Engineer: The surface this antibody Fv covers is a patch of helices, loops and strand on a peptidase M20 dimerisation domain-containing protein from Homalodisca liturata.

Target: MASILSHAPRNPEVPIVAVENFLVELSPDKWYDVGAIVLSDIVRGLTLESFTQMTPVPSAIVAMAQEETPADYLTSAQGFKIPIGSLMASNLHVHPSEWHQAMTGVSRREMILLAARSLVNIYKNSLL

Starting binder: VH: EVQLVESGGGLVKPGGSLRLSCAASGFTVGKQAMSWVRQTPEKRLEWVATIYVPGDSTYFPDSVQGRFTISRDNAKNSLYLQMNSLRAEDTAVYYCARLKNIAIGGNAESWGQGTTVTVSS VL: DIVMTQTPLSLSVTPGQPASISCKSSQSLLDSDGALLLNWYLQKPGQSPQLLIYLHSNRVSGVPDRFSGSGSGTDFTLKISRVEAEDVGVYYCLQYVTTALTFGGGTKVEIK

The predicted pose of the binder on its target:
Amino acid sequence: MASILSHAPRNPEVPIVAVENFLVELSPDKWYDVGAIVLSDIVRGLTLESFTQMTPVPSAIVAMAQEETPADYLTSAQGFKIPIGSLMASNLHVHPSEWHQAMTGVSRREMILLAARSLVNIYKNSLL
Amino acid sequence: EVQLVESGGGLVKPGGSLRLSCAASGFTVGKQAMSWVRQTPEKRLEWVATIYVPGDSTYFPDSVQGRFTISRDNAKNSLYLQMNSLRAEDTAVYYCARLKNIAIGGNAESWGQGTTVTVSS
Amino acid sequence: DIVMTQTPLSLSVTPGQPASISCKSSQSLLDSDGALLLNWYLQKPGQSPQLLIYLHSNRVSGVPDRFSGSGSGTDFTLKISRVEAEDVGVYYCLQYVTTALTFGGGTKVEIK
């Protein structure tokens, strides 16, 4: 999440919006991919989030990502040498941009749009 | 062990049609994403078509959309490219390829040797 | 479509000397996982293209460690630390961040 928000400076009166996906383990061996949409309003000191629906990731794929990532690999909080999306796409025989659709029938673009719609309303409510 | 052999190239007049074939061995075509890539006389590489596994979904660049179709025949373990309304710009060596995003576990990317298509009056 | 621009168009190298090839994209090649979806290929004379580097920096098994890929966002580099006679051919970058795959125009590497 933090890495997306470090984009080049813009007009400080305009909020910055960024998107990043990450893994979460909700219960033992139950892994999910989640998109976070983050709004940063520097003038008002606000940081707000909305999240996509979750996409299940088989624990075997997570294990592969961990096995392929050396202990000394320079990483962010969710940095694998071979990312989850590449492994899922390879396993499903789809393009890397299409694995959310292949797993759930809902595209990542659709997931992002819904979460973004939620964030707009959350932001409007924060201005009251 | 993995082998891709293209055939069906030749000389064809503008507006004509041609069907390219790719015979695969060492893996099952129906269980892999498969692509066609062409190399122009100027040595540029251009992606032409991909067929993916779920739903046999197909993708094409604008330059060939509506003129080319990609298909496969699991009984013959073969991939096909149907090319219609051919233009001079379609002149190229056409490669059949199993393109990979990652190279883990010895599943190497594979290319055929190519078949030549010449579109000329 | 994402335009891929390679420089130089050709490169003449003394054996044992380094070589560097640039590939620049018209849009970021960063995917939702933070990966850079850029591959490097070599086409040796009379052969089909062969994959050298995937995910911008990962060597395919059997590719010598004198080949290295690096880059960020829209700027990518393939380096050959010590060029050998077997490295002659045309090098291509490929982006696959979208379903509309695009190659760079190619860089011919020769021995002088």

How do they meet?

Analyst: All structures and binding effects here are computed and would need confirming by experiment. HC and LC mark the binder's heavy and light chains, each numbered sequentially. HC Tyr52, Val53 and Pro54 lie along the target's His93 to His95, while LC Tyr96 and Thr98 hydrogen-bond to target His95 through their backbones. Both chains surround target Ile82.

Engineer: What does HC Y52K + HC I104R + LC D33P do?

Analyst: It comes out far behind in the prediction, with no reliable placement. Charges replace side chains that rest on target Val94 and Ile82, and proline cannot keep LC Asp33's hydrogen bond to target Gly85. Any of these might matter.

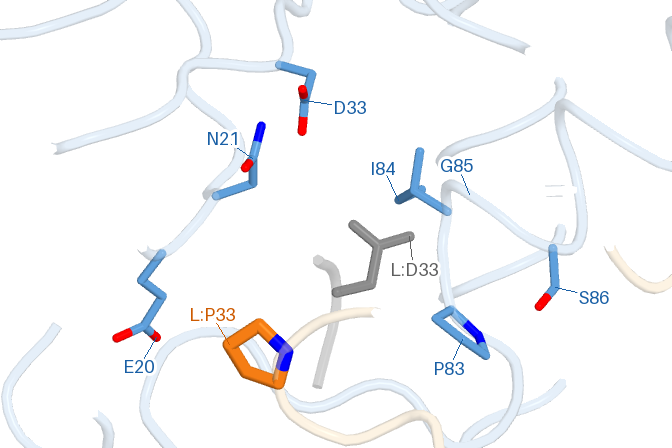
LC D33P, overlaid on the earlier pose near target Pro83 and Gly85, with the old side chain gray, the new orange and target residues blue. These views use one predicted model apiece and draw its polar contacts as dashes; only those that persist from model to model count as bonds in the text.

Engineer: And HC Y52W + HC P54Y + LC S32A + LC T99V?

Analyst: By the model, it is much less likely to bind. Its position is uncertain, but the larger HC rings may crowd target Val94 and His95.

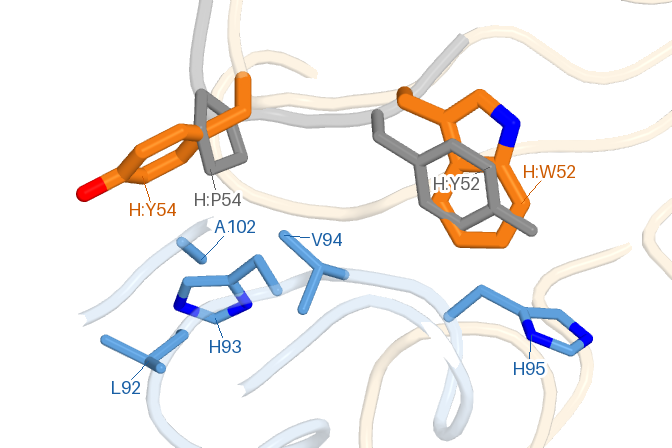
HC Y52W + HC P54Y beside target His93, Val94 and His95.

Engineer: What about HC P54R + LC S32H + LC Y96L + LC T98V?

Analyst: A far weaker binder is expected. LC Tyr96's ring, which lies on target Pro96, is removed, but without a trustworthy pose the cause stays open.

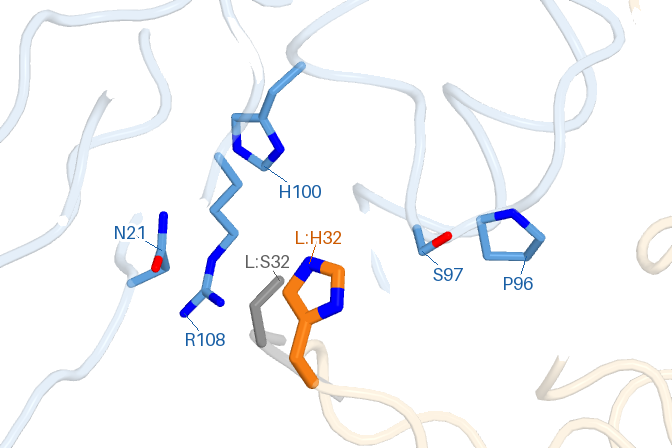
LC S32H near target Asn21 and Arg108.

Engineer: How does HC P54V + HC N101L + LC Y96M fare?

Analyst: It falls far behind in the prediction, and its docking is unresolved. The original residues meet target Val94 and Pro96, so hydrophobicity alone seems insufficient there.

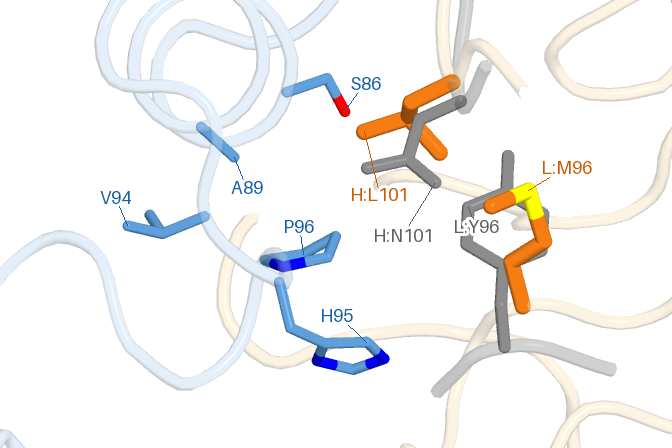
HC N101L + LC Y96M around target His95 and Pro96.

Engineer: And HC P54M + HC Y59F + HC I104V + LC L55T?

Analyst: The model makes it much less likely to bind and cannot place it reliably. Shortening HC Ile104 and LC Leu55 could uncover target Ile82.

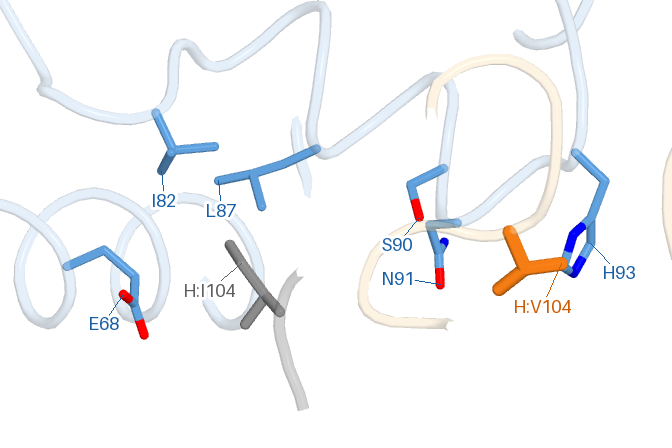
HC I104V, overlaid on the earlier pose near target Glu68 and Ile82.

Engineer: What of HC P54I + HC N101Y + LC L37V + LC N58W?

Analyst: It is expected to bind far more weakly. The substitutions alter packing at target Val94, Pro96 and Lys81 together, and no dependable pose separates their effects.

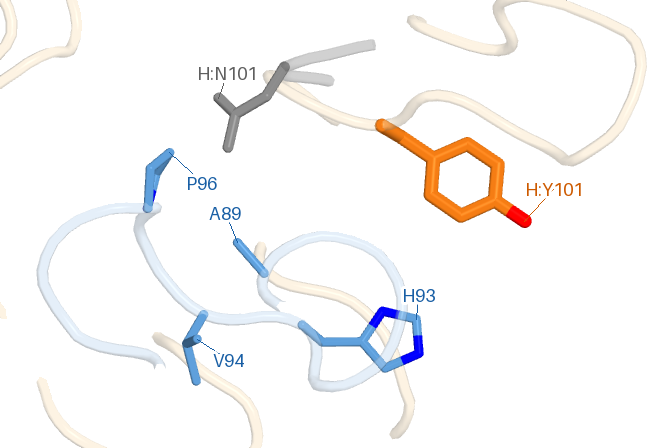
HC N101Y, overlaid on the earlier pose near target Val94 and Pro96.

Engineer: How about HC Q32E + HC S57K + LC H56G?

Analyst: It comes out ahead in the prediction and replaces the start as the best design so far. HC Ser57 has no steady partner, whereas the longer, positive lysine forms a salt bridge with target Glu98, which also gains a hydrogen bond from HC Tyr59. That plausibly explains the gain, though no substitution is isolated. HC position 32 still only grazes target His93, and LC position 56 stays uninvolved.

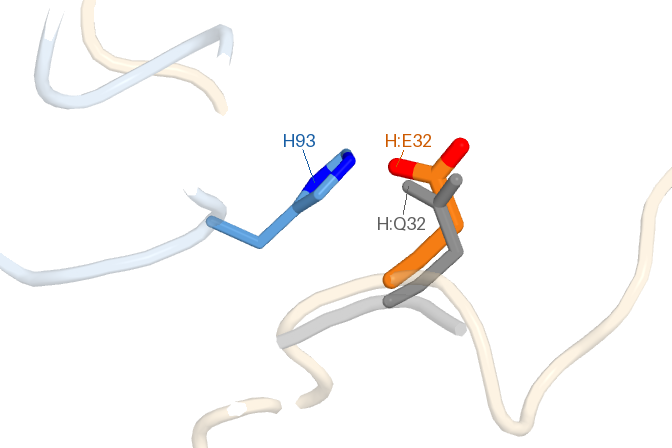
HC Q32E beside target His93.

Engineer: From there, HC A33I + HC N101F + LC S32D + LC L101F?

Analyst: This is expected to be a stronger binder, and all four carry forward. HC Ile33 reaches target His93 and Val94, where alanine barely meets the histidine. LC Phe101 settles against target His95, and LC Asp32 adds a salt bridge to target Arg108. HC Phe101 keeps the contact with target Pro96, while HC Ile102 loses target Ile82. Fuller packing and charge pairing may share the credit.

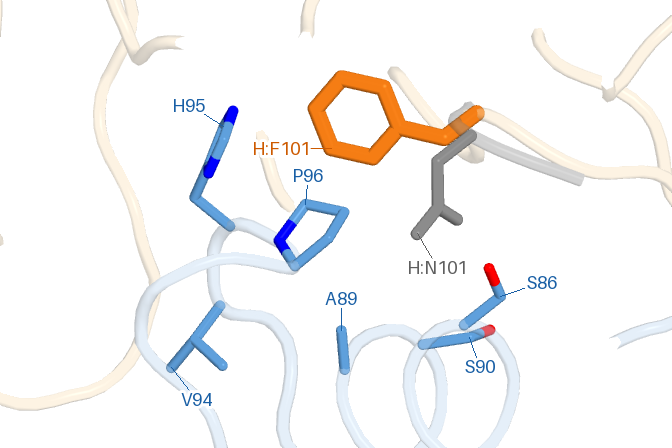
HC N101F near target Val94, His95 and Pro96.

Engineer: What does HC Y52E + LC L37Y + LC Y54W + LC F101L give?

Analyst: It lands far behind the best design so far in the prediction. HC Glu52 gains a hydrogen bond to the backbone of target His95, but that histidine loses its packing with HC Tyr52 and LC Phe101. HC Phe101 shifts from target Pro96 to His95, and HC Tyr59 releases target Glu98. The enlarged LC residues keep their partners, so disruption around the histidine is a plausible cause.

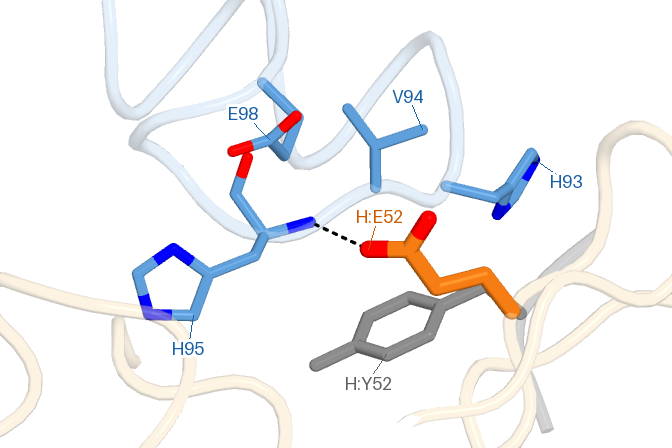
HC Y52E beside target Val94, His95 and Glu98.

Engineer: And HC E32K + HC P54T + LC N58F + LC T99P?

Analyst: Binding is much less likely, by the model, and no clear pose emerges. Removing a proline beside target Val94 and adding one beside target His95 might reshape both binder loops.

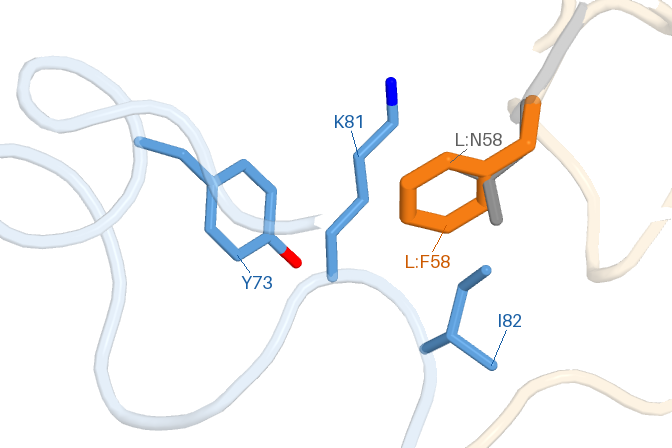
LC N58F, overlaid on the earlier pose near target Lys81 and Ile82.

Engineer: What about HC I33G + LC A35G + LC N58Q + LC Y96W?

Analyst: The prediction puts it far behind, with uncertain placement. The glycines remove side chains that meet target His93, Val94 and Pro83, and may loosen the binder's loops.

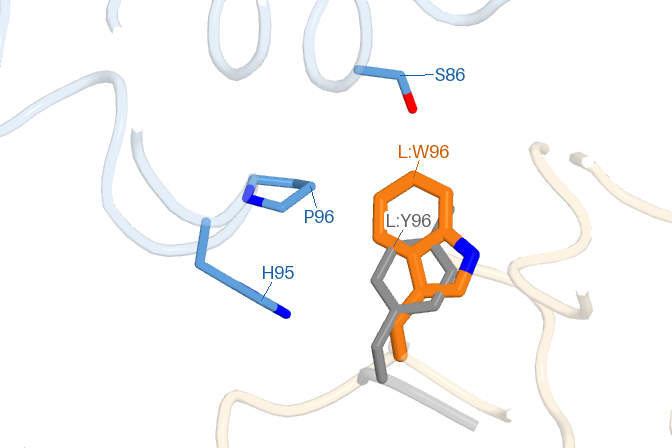
LC Y96W near target His95 and Pro96.

Engineer: How does HC Y52R + HC V53I + LC N58V + LC T98K do?

Analyst: It is expected to be a much weaker binder. Its contacts are unresolved, but long positive side chains may suit target His95's surroundings less than tyrosine and threonine do.

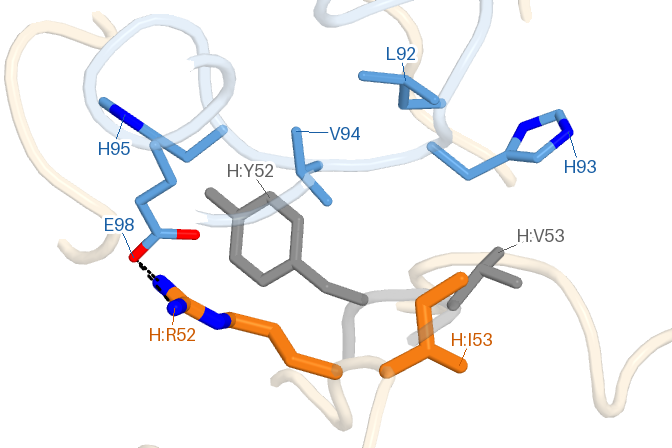
HC Y52R + HC V53I along target His93, Val94 and His95.

Engineer: And HC V53S + HC K57R + HC I102S + LC Y96T?

Analyst: It is far less likely to bind, by the model. HC Arg57 keeps the salt bridge to target Glu98, but HC Ser53 loses the backbone hydrogen bond to target His93. HC Ser102 gives up isoleucine's packing on target Ser86 and Ser90, and LC Thr96 no longer covers target Pro96. New contacts elsewhere apparently fail to compensate.

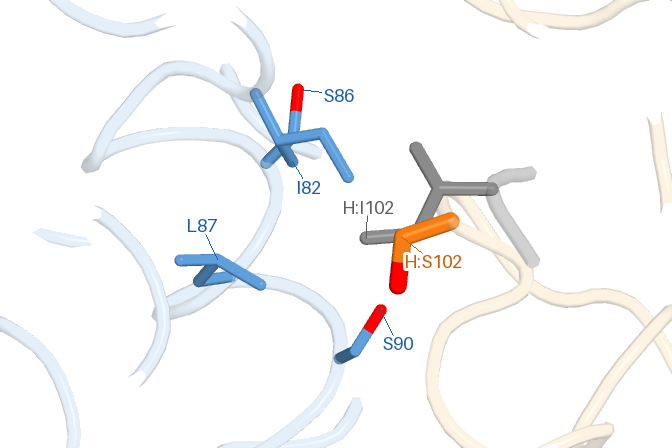
HC I102S facing target Ile82, Ser86, Leu87 and Ser90.

Engineer: What of HC I33A + HC F101T + HC I104V + LC D32S?

Analyst: It comes out behind in the prediction. The smaller HC side chains withdraw from target Val94, Pro96 and Leu87. LC Ser32 lacks the salt bridge to target Arg108, and HC Val53 loses its backbone bond to target His93. The cost may be shared among these losses.

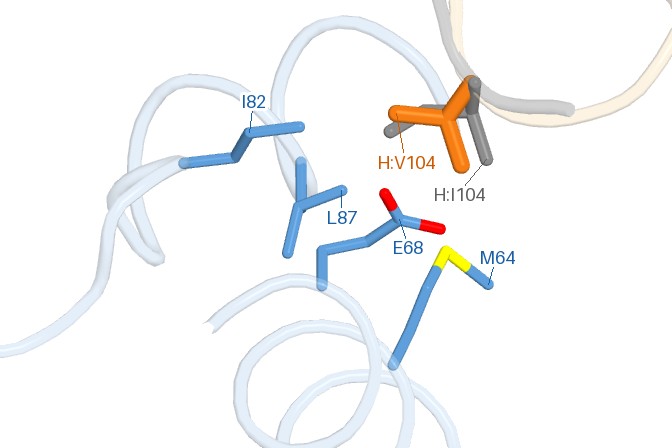
HC I104V among target Met64, Glu68, Ile82 and Leu87.

Engineer: And HC I33L + HC Y59N + HC G105V + LC Y96R?

Analyst: Much weaker binding is expected, with no settled pose. Losing the tyrosines that engage target Glu98 and Pro96 is one possible reason.

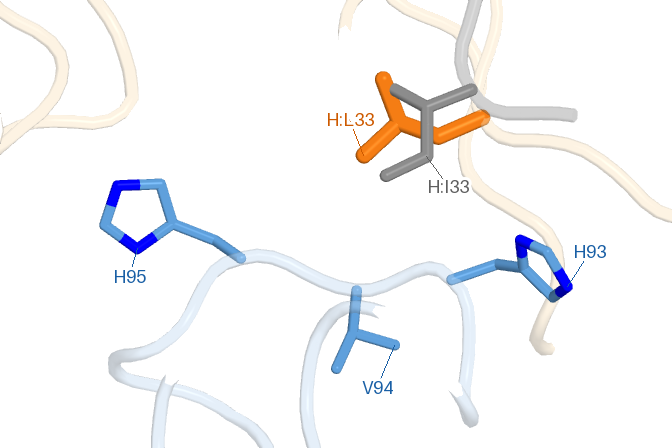
HC I33L beside target His93 and Val94.

Engineer: How about HC I102V + HC A103P + LC V97F + LC A100K?

Analyst: It is more likely to bind, by the model, and is kept. HC Val102 retains target Ser86 and Ser90 and adds Ile82, while LC Leu55 gains target Ser86. LC position 97 still only brushes target His95, and the other two lack steady contacts. Proline might stiffen the HC loop, but the contacts cannot show that.

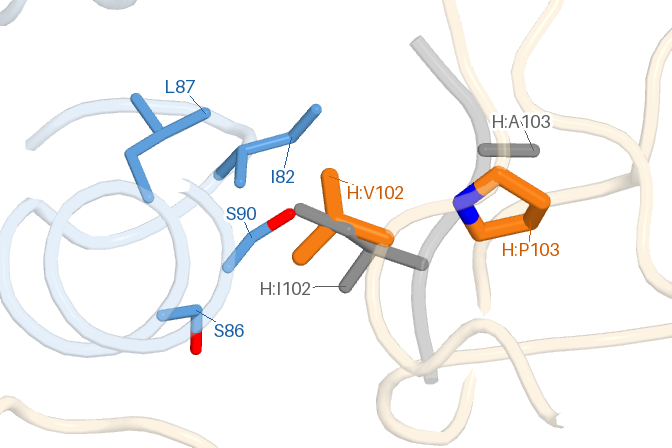
HC I102V + HC A103P near target Ile82, Ser86 and Ser90.

Engineer: Which design is best overall?

Analyst: That one, far ahead of the start in the prediction. It carries HC Q32E + A33I + S57K + N101F + I102V + A103P and LC S32D + H56G + V97F + A100K + L101F.

Sequence: VH: EVQLVESGGGLVKPGGSLRLSCAASGFTVGKEIMSWVRQTPEKRLEWVATIYVPGDKTYFPDSVQGRFTISRDNAKNSLYLQMNSLRAEDTAVYYCARLKFVPIGGNAESWGQGTTVTVSS VL: DIVMTQTPLSLSVTPGQPASISCKSSQSLLDDDGALLLNWYLQKPGQSPQLLIYLGSNRVSGVPDRFSGSGSGTDFTLKISRVEAEDVGVYYCLQYFTTKFTFGGGTKVEIK

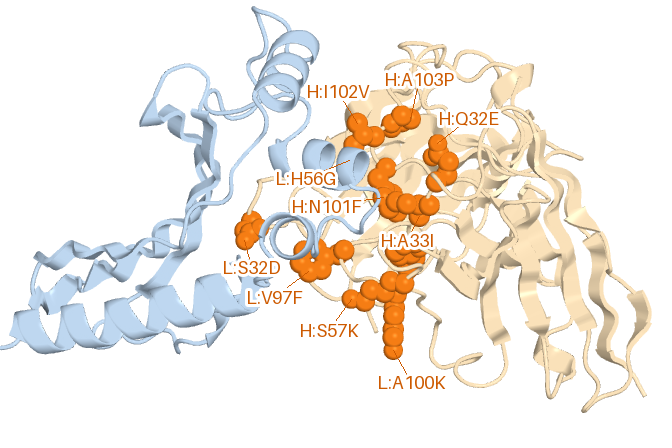
The whole complex, with the target pale blue, the binder pale orange and side chains that differ from the start as orange spheres.

Engineer: What does this target want from a binder?

Analyst: The predictions favor enclosing the target's His93 to Pro96 loop with aromatic rings at HC 52, LC 96 and LC 101, a branched hydrophobic residue at HC 33, and backbone hydrogen bonds from HC 53, LC 96 and LC 98. Around target Ile82, they favor aliphatic side chains at HC 102, HC 104 and LC 55. They also favor complementary charges: HC Lys57, aided by HC Tyr59, against target Glu98, and LC Asp32 against target Arg108.

They disfavor designs that replace HC Tyr52, HC Pro54 or LC Tyr96, or make the hydrophobic contacts polar. Those substitutions always come with others, so these are cautions about combinations, and no single position is shown to be irreplaceable.